# Designing a minibinder against an ArsR/SmtB family transcription factor

The target was an ArsR/SmtB family transcription factor from Micrococcales.

Target sequence: MTEKTVQAAPTINEDTNAPALDALTAIHESIPSASTVSHMADVFSLLGDPGRIRILTALLNGPLKVRDIAAVTHQSQSSASHSLRLLRAHHVVSATKKGRESFYELEDQHVRSLLELTLAHVNHEGHTH

Starting binder sequence: SHELVAELITGLAFTVADYLATFYQLYKAGASKEERDEGTRGYSERATAYEEAIREEMARLNS

Here is the predicted structure of the unmutated complex.
């Protein structure tokens, strides 16, 4: 049999406790440490904000300065700057100075791919042009 | 299937979160870019594998 199906959690055997306990122990041991879980939650919170998603989506088109990001996302410049500072601190975006302006762009290839693939999936189901 | 794409995207999202969290913690600890890249290599390889699998499945759905 080929590996064609992604499996969900193991089936728990209700006939005995030993197999059920082994399966639950394995599930428990697969859970990252409390510290790791907390850091993952922080990253999802960073990326799970609609305003920040709008910023990241705009940056898929290339580098933009703060004023333009604010304009296309319908945010104040202070709000956009705050979001960009948080994203930069987590290495999701980078800033490059050109003259007096700072241009922001996506720094991380995997965040870019996640955004692109998620948008392509949603647009495919939504019958986009 | 569309369900498979959604499952793979979910796996990618968790992998990317793990990757960014690890990369950031190494950065805060003073690790060089080289050390951060090495310390996150496994996560980056898994993310790439998810990306490839998603693209392949999407291509099948669109063909």
């Amino acid at each position: 049999m080929t590996e064609k199906t992604v499996q969900a959690a193991p089936t728990i055997n209700e006939d005995t406790n030993a197999p059920a306990l082994d399966a639950l122990t394995a599930i428990h041991e697969s859970i990252p440490s409390a510290s790791t879980v907390s850091h993952m939650a922080d990253v999802f919170s960073l990326l799970g904000d609609p305003g920040r998603i709008r910023i990241l989506t705009a940056l898929l088109n290339g580098p933009l300065k703060v004023r333009d990001i604010a304009a296309v996302t319908h945010q104040s410049q202070s709000s956009a700057s705050h979001s960009l500072r948080l994203l930069r601190a987590h290495h999701v975006v980078s800033a490059t100075k050109k003259g007096r302006e700072s241009f922001y762009e996506l720094e991380d290839q995997h965040v870019r791919s996640l955004l692109e693939l998620t948008l392509a999936h949603v647009n495919h189901e939504g019958h986009t042009h | 299937s569309h369900e498979l794409v959604a499952e793979l995207i979910t796996g990618l999202a968790f992998t990317v979160a793990d990757y960014l969290a690890t990369f950031y913690q190494l950065y805060k600890a003073g690790a060089s870019k080289e050390e951060r890249d090495e310390g996150t290599r496994g996560y980056s390889e898994r993310a790439t594998a998810y990306e490839e699998a998603i693209r392949e499945e999407m291509a099948r759905l669109n063909s």

Every structure and binding outcome here was predicted by computer, and none was measured.

1. We began with Ala21→Pro, and predicted binding to the target was lower. Ala21, in the binder's first helix, had rested against the target's His39, and with proline the complex could not be modelled reliably. Proline lacks the backbone NH that a helix needs, so it probably disturbed the helix itself.

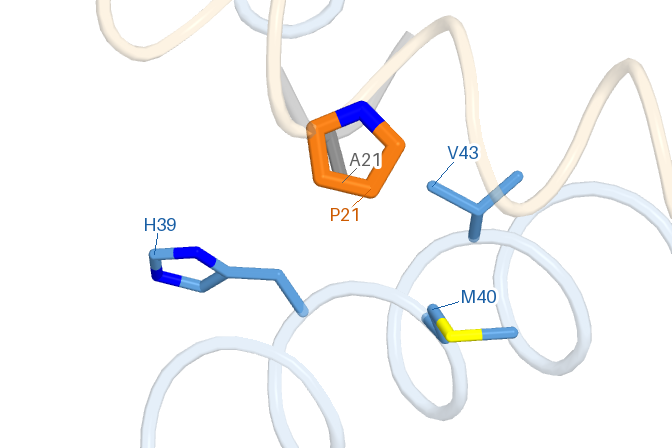
Ala21→Pro beside the target's His39, Met40 and Val43, with the old side chain gray, the new one orange and target residues blue. Here and below, any dashes link polar atoms that lie close in one sampled model; the description keeps to bonds found in a majority of the models.

2. Next came Phe23→Arg, and the prediction was a gain of affinity. Phe23, on the first helix, had leaned on the target's loop residue His91. The arginine made no lasting contact, although the binder's Val16 now reached the target's Leu114. A polar side chain may have suited this edge better, but the contacts did not really explain the gain. We kept Arg23.

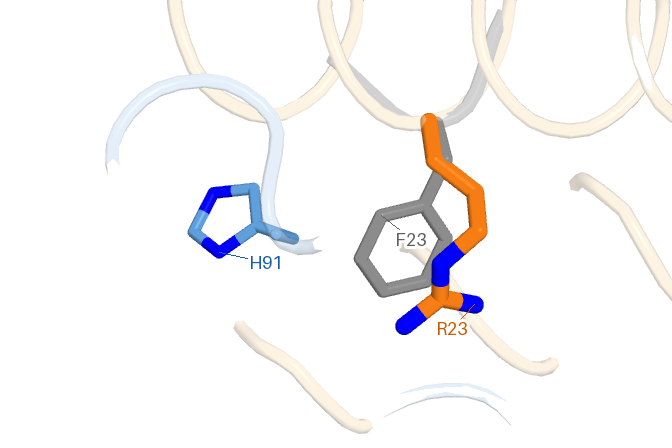
Phe23→Arg beside the target's His91.

3. With Val16→Phe and Ala21→Val, predicted affinity fell far below that of the best design so far. Val16 had nestled against the target's His110 and Leu114, and Ala21 against its His39, but the variant had no dependable placement. A phenyl ring may have been too big for the space at 16, though this round could not separate the changes.

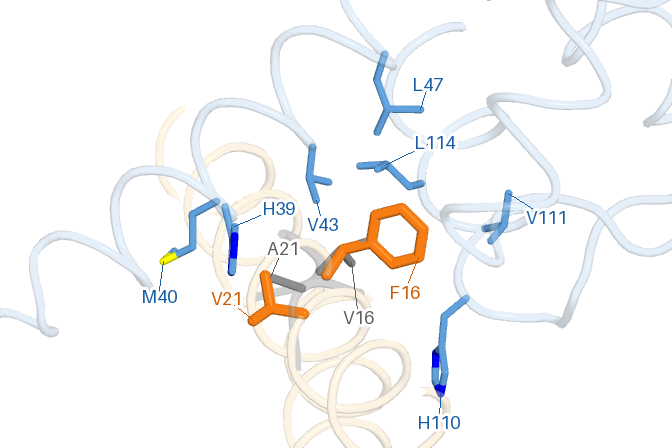
Val16→Phe and Ala21→Val among the target's His39, Met40, His110 and Leu114.

4. Together, Tyr24→Asn and Met58→Leu pushed predicted binding upward. Tyr24 had lain against the target's His90, whereas asparagine only grazed His90 and His91. On the binder's second helix, position 58 traded the target's Ala120 and His121 for His124. Meanwhile, the binder's Arg23 settled against His91 and hydrogen-bonded to the backbone of both His90 and His91. Perhaps removing the tyrosine gave it room, but neither change was tested alone. Both were carried forward.

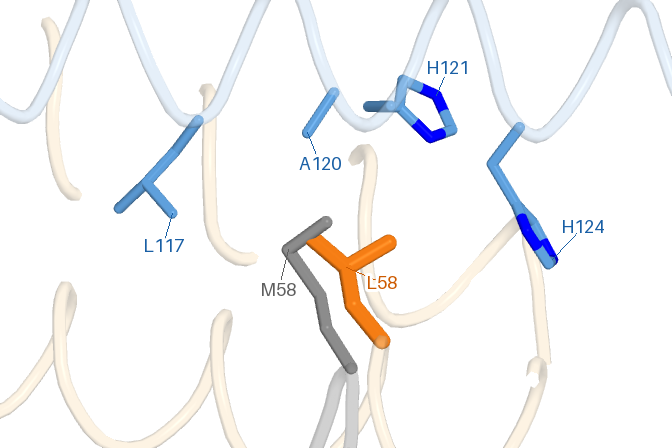
Met58→Leu near the target's Leu117, Ala120, His121 and His124.

5. The form with Val5→Phe and Ala21→Val was predicted to grip the target about as tightly as the best design so far. Phe5 met the target's His121, as valine had, and Val21 added Met40 to its His39 contact. The binder's Ile9 picked up Leu117, but its Asp18 lost Met40 and its Gln25 lost His39. The gains and losses may have cancelled, and we kept neither change.

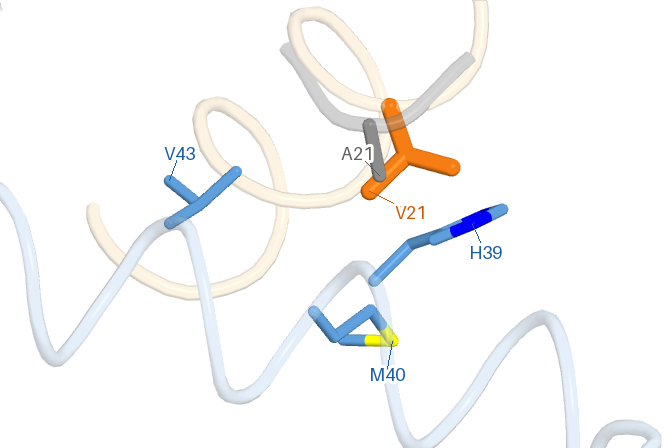
Ala21→Val beside the target's His39, Met40 and Val43.

6. For Ile9→Phe, Tyr19→Trp, Glu51→Gln and Arg55→Tyr combined, predicted binding was far lower. Ile9 had touched the target's His121, and Tyr19 had hydrogen-bonded to its Asp108. On the second helix, Glu51 and Arg55 had hydrogen-bonded to the target's His110 and Ser113, respectively, and both had rested on Leu117. The variant could not be placed with confidence. Added bulk and disrupted hydrogen bonds were both plausible causes, and no single change could be blamed.

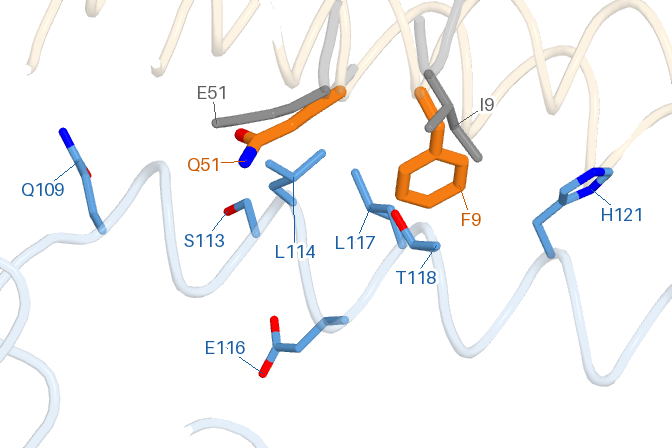
Ile9→Phe and Glu51→Gln, laid onto the earlier design's pose, near the target's Ser113, Leu114, Leu117 and His121.

7. We then tried Ala6→Leu with Val16→Asp, and the prediction was a large loss of affinity. Ala6 had only brushed the target's His121, while Val16 had sat against its His110 and Leu114. Again, no reliable complex emerged. Burying a charge beside a leucine is costly, which made aspartate the likelier culprit. Taken with round 3, this suggested that position 16 needed something small and nonpolar, although both tests included another change.

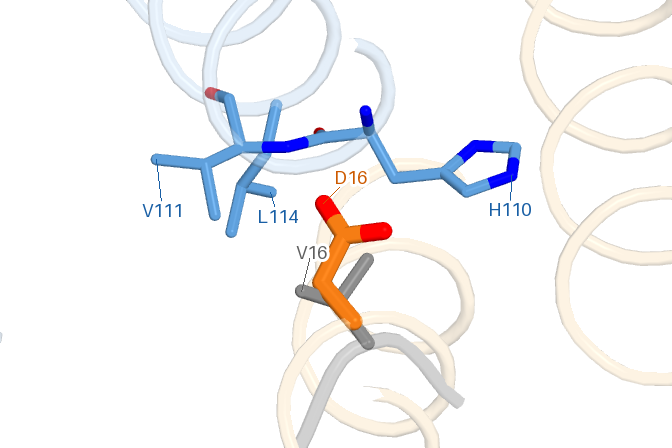
Val16→Asp, laid onto the earlier design's pose, near the target's His110, Val111 and Leu114.

8. With Leu12→Val, predicted affinity decreased relative to the best design so far. Leu12, on the first helix, had pressed against the target's Leu114. The shorter valine hardly reached it, and the binder's neighboring Ala13 lost that contact too. Being hydrophobic was apparently not enough here, since the side chain also had to span the gap.

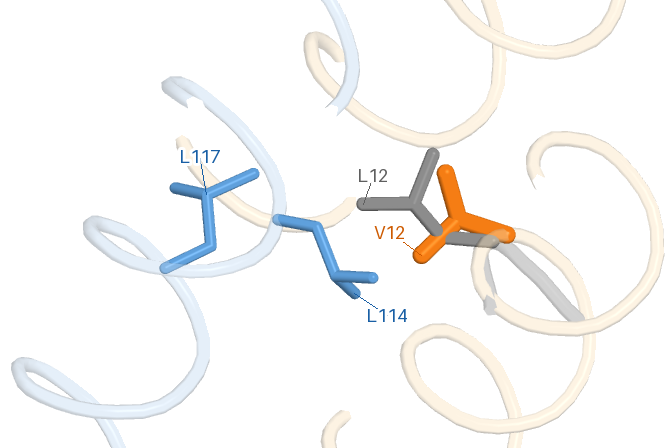
Leu12→Val beside the target's Leu114 and Leu117.

9. Basically, Tyr27→Gln pushed predicted binding downward. Tyr27, further along the first helix, had rested on the target's His91 and hydrogen-bonded to its Glu107. Glutamine stayed on His91 and even hydrogen-bonded to it, but missed Glu107. The binder's Ala13 gained the target's Phe44, yet its Arg23 lost part of its hold on His90 and His91, and its Ser44 stopped packing against His110. Tyrosine's long, rigid ring probably bridged the two loop residues better.

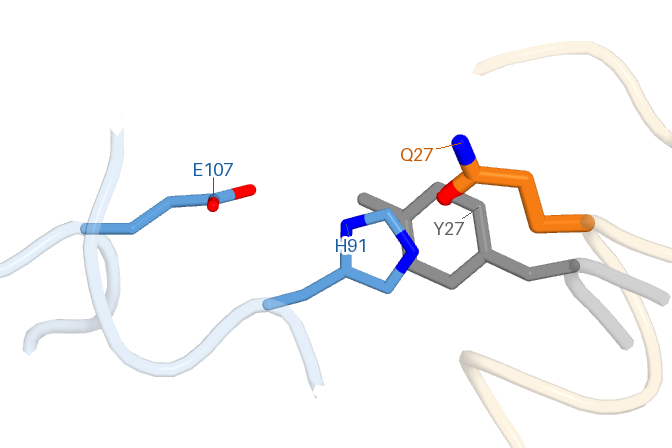
Tyr27→Gln near the target's His91 and Glu107.

10. The form with Ala21→Val and Arg60→Lys was predicted to hold the target less tightly. Position 60, on the second helix, had no lasting contact with either side chain. Val21 again touched the target's His39 and Met40, and the binder's Asp18 again lost Met40. This time Arg23 also lost its hydrogen bonds to the target's backbone, which may have tipped the balance. Neither change was kept.

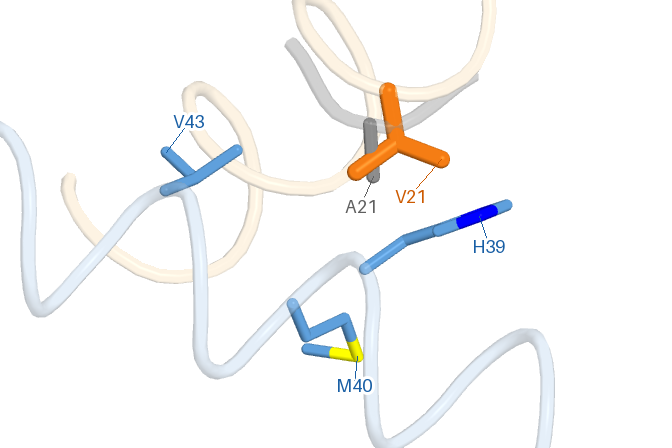
Ala21→Val near the target's His39, Met40 and Val43.

11. For Arg23→His, predicted binding was lower. By now the arginine had been bonding to the backbone of the target's His90 and His91 and forming a salt bridge with its Asp108. Histidine merely leaned on His91, and the binder's Tyr27 lost its bond to Glu107. Like the original phenylalanine, a short, largely neutral ring seemed a poor substitute for arginine's reach and charge.

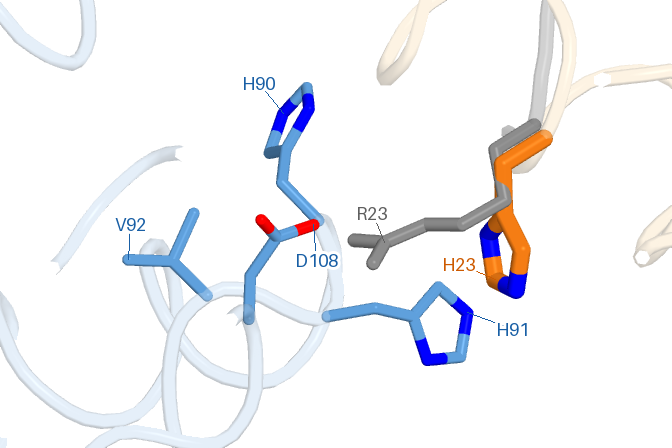
Arg23→His among the target's His90, His91, Val92 and Asp108.

12. This round combined Val5→Phe, Asp18→Met, Ala21→Val and Arg60→Lys, and the prediction was a gain of affinity. Phe5 stayed on the target's His121, Val21 touched His39 and Met40, and Lys60 made no steady contact. Met18 held on to the target's Met40, which Asp18 had lost beside Val21 in rounds 5 and 10. A flexible, nonpolar side chain plausibly suited that methionine better than a carboxylate did, but Met18 was never tested alone. The gain came despite the binder's His2, Ile9 and Gln25 losing the target's His124, His121 and His39, respectively. We kept all four changes.

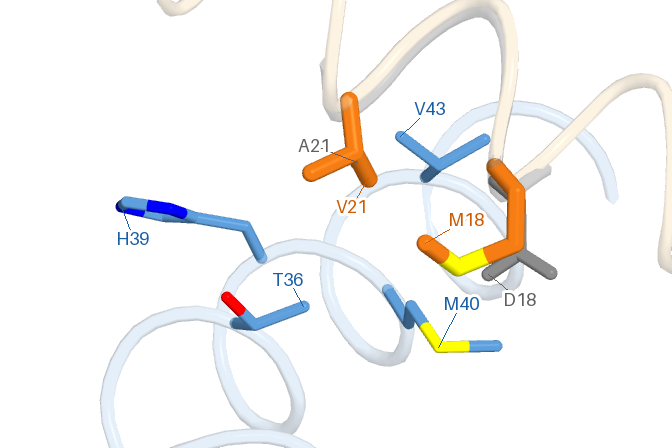
Ala21→Val and Asp18→Met near the target's Thr36, His39, Met40 and Val43.

13. With Val21→Thr, Asn24→Asp, Arg55→Phe and Asn62→Arg, predicted affinity fell below that of the best design so far. Thr21 kept the target's His39 and Met40, and Asp24 added a hydrogen bond to its His90. However, Phe55 gave up arginine's faint contacts with Ser113 and Leu117, and Arg62 lost asparagine's hydrogen bond to His124. The binder's Tyr19 also stopped packing against Asp108, and its Tyr27 let go of Glu107. These scattered losses seemingly outweighed the new bond, with no one change clearly responsible.

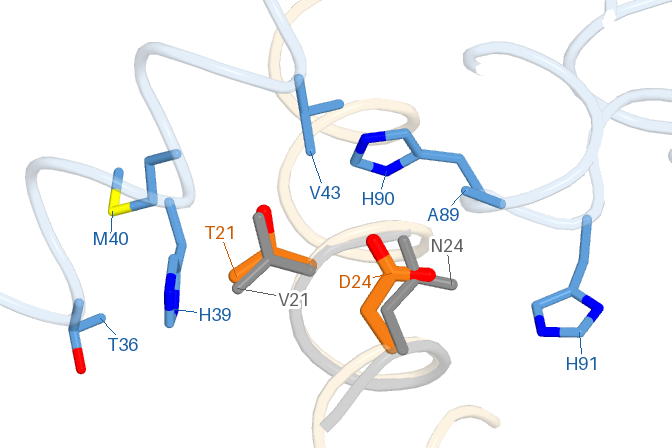
Val21→Thr and Asn24→Asp near the target's His39, Met40, His90 and His91.

14. Ala13→Tyr pushed predicted binding downward. Alanine, on the first helix, had touched only the target's Leu114. Tyrosine added Phe44 and Leu47 and hydrogen-bonded to the Phe44 backbone, while the binder's Val21 gained Val43. But the binder's Phe14 and Met18 both came off Met40, and its Tyr27 lost Glu107. The big ring probably shifted the helix, so a residue could make more contacts of its own while the whole interface suffered.

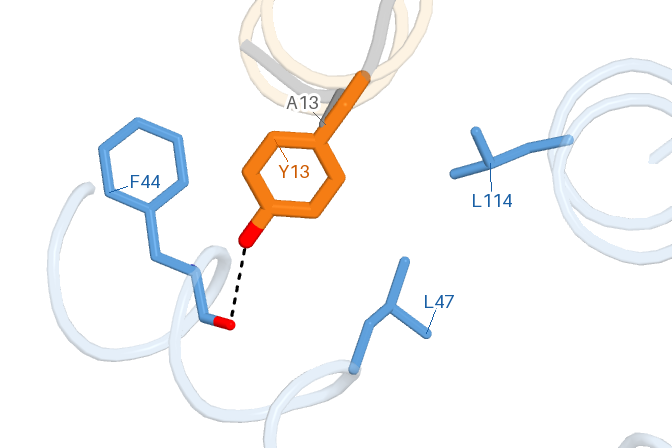
Ala13→Tyr among the target's Phe44, Leu47 and Leu114.

15. The form with Phe14→Trp and Tyr19→Lys was predicted to grip far less tightly. Locally, little looked amiss. Trp14 still covered the target's Met40 and Phe44, and Lys19 stayed against Asp108 and His110, replacing tyrosine's hydrogen bond to Asp108 with a salt bridge. The binder's Val16 and Ser44 even gained contacts. Its Arg23, however, lost both the Asp108 salt bridge and the bonds to the target's backbone. Lys19 may have competed with it for the same aspartate, though tryptophan's bulk could also have contributed.

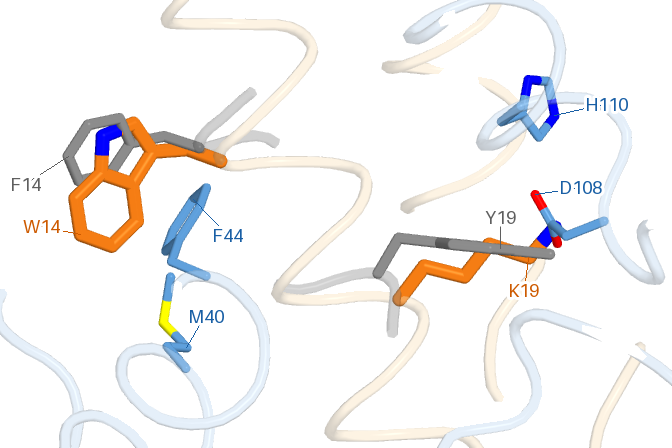
Tyr19→Lys and Phe14→Trp near the target's Met40, Phe44, Asp108 and His110.

16. For Phe14→Arg, predicted binding was lower. Phenylalanine had lain across the target's Met40 and Phe44, whereas arginine found no stable partner. A charged side chain presumably had little to offer that oily patch, and Phe14 stayed.

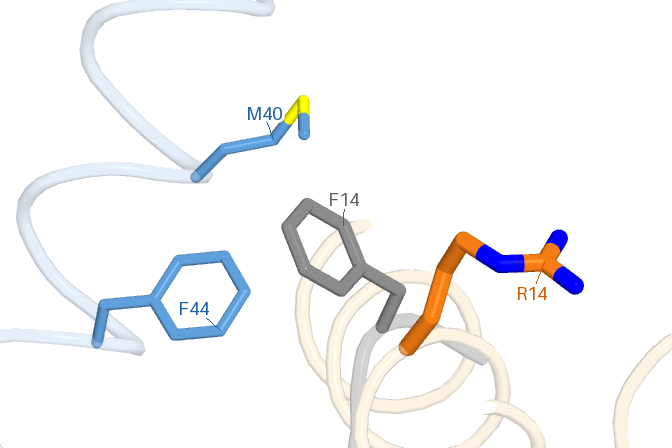
Phe14→Arg beside the target's Met40 and Phe44.

The best design overall came from round 12. It carried Val5→Phe, Asp18→Met, Ala21→Val, Phe23→Arg, Tyr24→Asn, Met58→Leu and Arg60→Lys. Its interface was modelled with confidence, and its predicted binding was far better than that of the starting binder.

Final binder sequence: SHELFAELITGLAFTVAMYLVTRNQLYKAGASKEERDEGTRGYSERATAYEEAIREELAKLNS

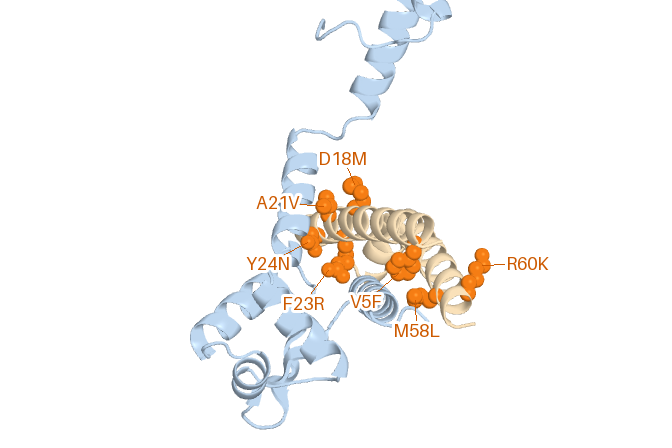
The whole final complex, with the target pale blue, the binder pale orange and the side chains that differ from the start as orange spheres.

So what did this target want? The predictions favored a closely fitted nonpolar face on the binder's first helix. Leu12, Ala13 and Val16 met the target around His110 and Leu114, with length needed at 12 and small side chains apparently preferred at 13 and 16. The binder's Phe14, Ala17, Met18, Leu20 and Val21 covered the target's Met40, Val43 and Phe44, although Met18 and Val21 helped only as part of a combination.

At the target's loops, the predictions favored long side chains able to hydrogen-bond: Arg23 for Asp108 and the His90 and His91 backbone, Tyr27 for His91 and Glu107, and probably Tyr19 for Asp108. On the binder's second helix, Ser44 and Glu51 bonded to the target's His110, Ile54 and Leu58 lay against Leu117 and Ala120, and Asn62 bonded to His124, though none of these was tested alone.

The predictions disfavored proline within the first helix, charge at 14, shorter side chains at 12, 23 and 27, and bulk at 13. Less certainly, they disfavored bulk or charge at 16 and a lysine at 19, beside Arg23. Above all, new contacts tended not to pay when they came at the expense of the existing ones around Met40 or the loops.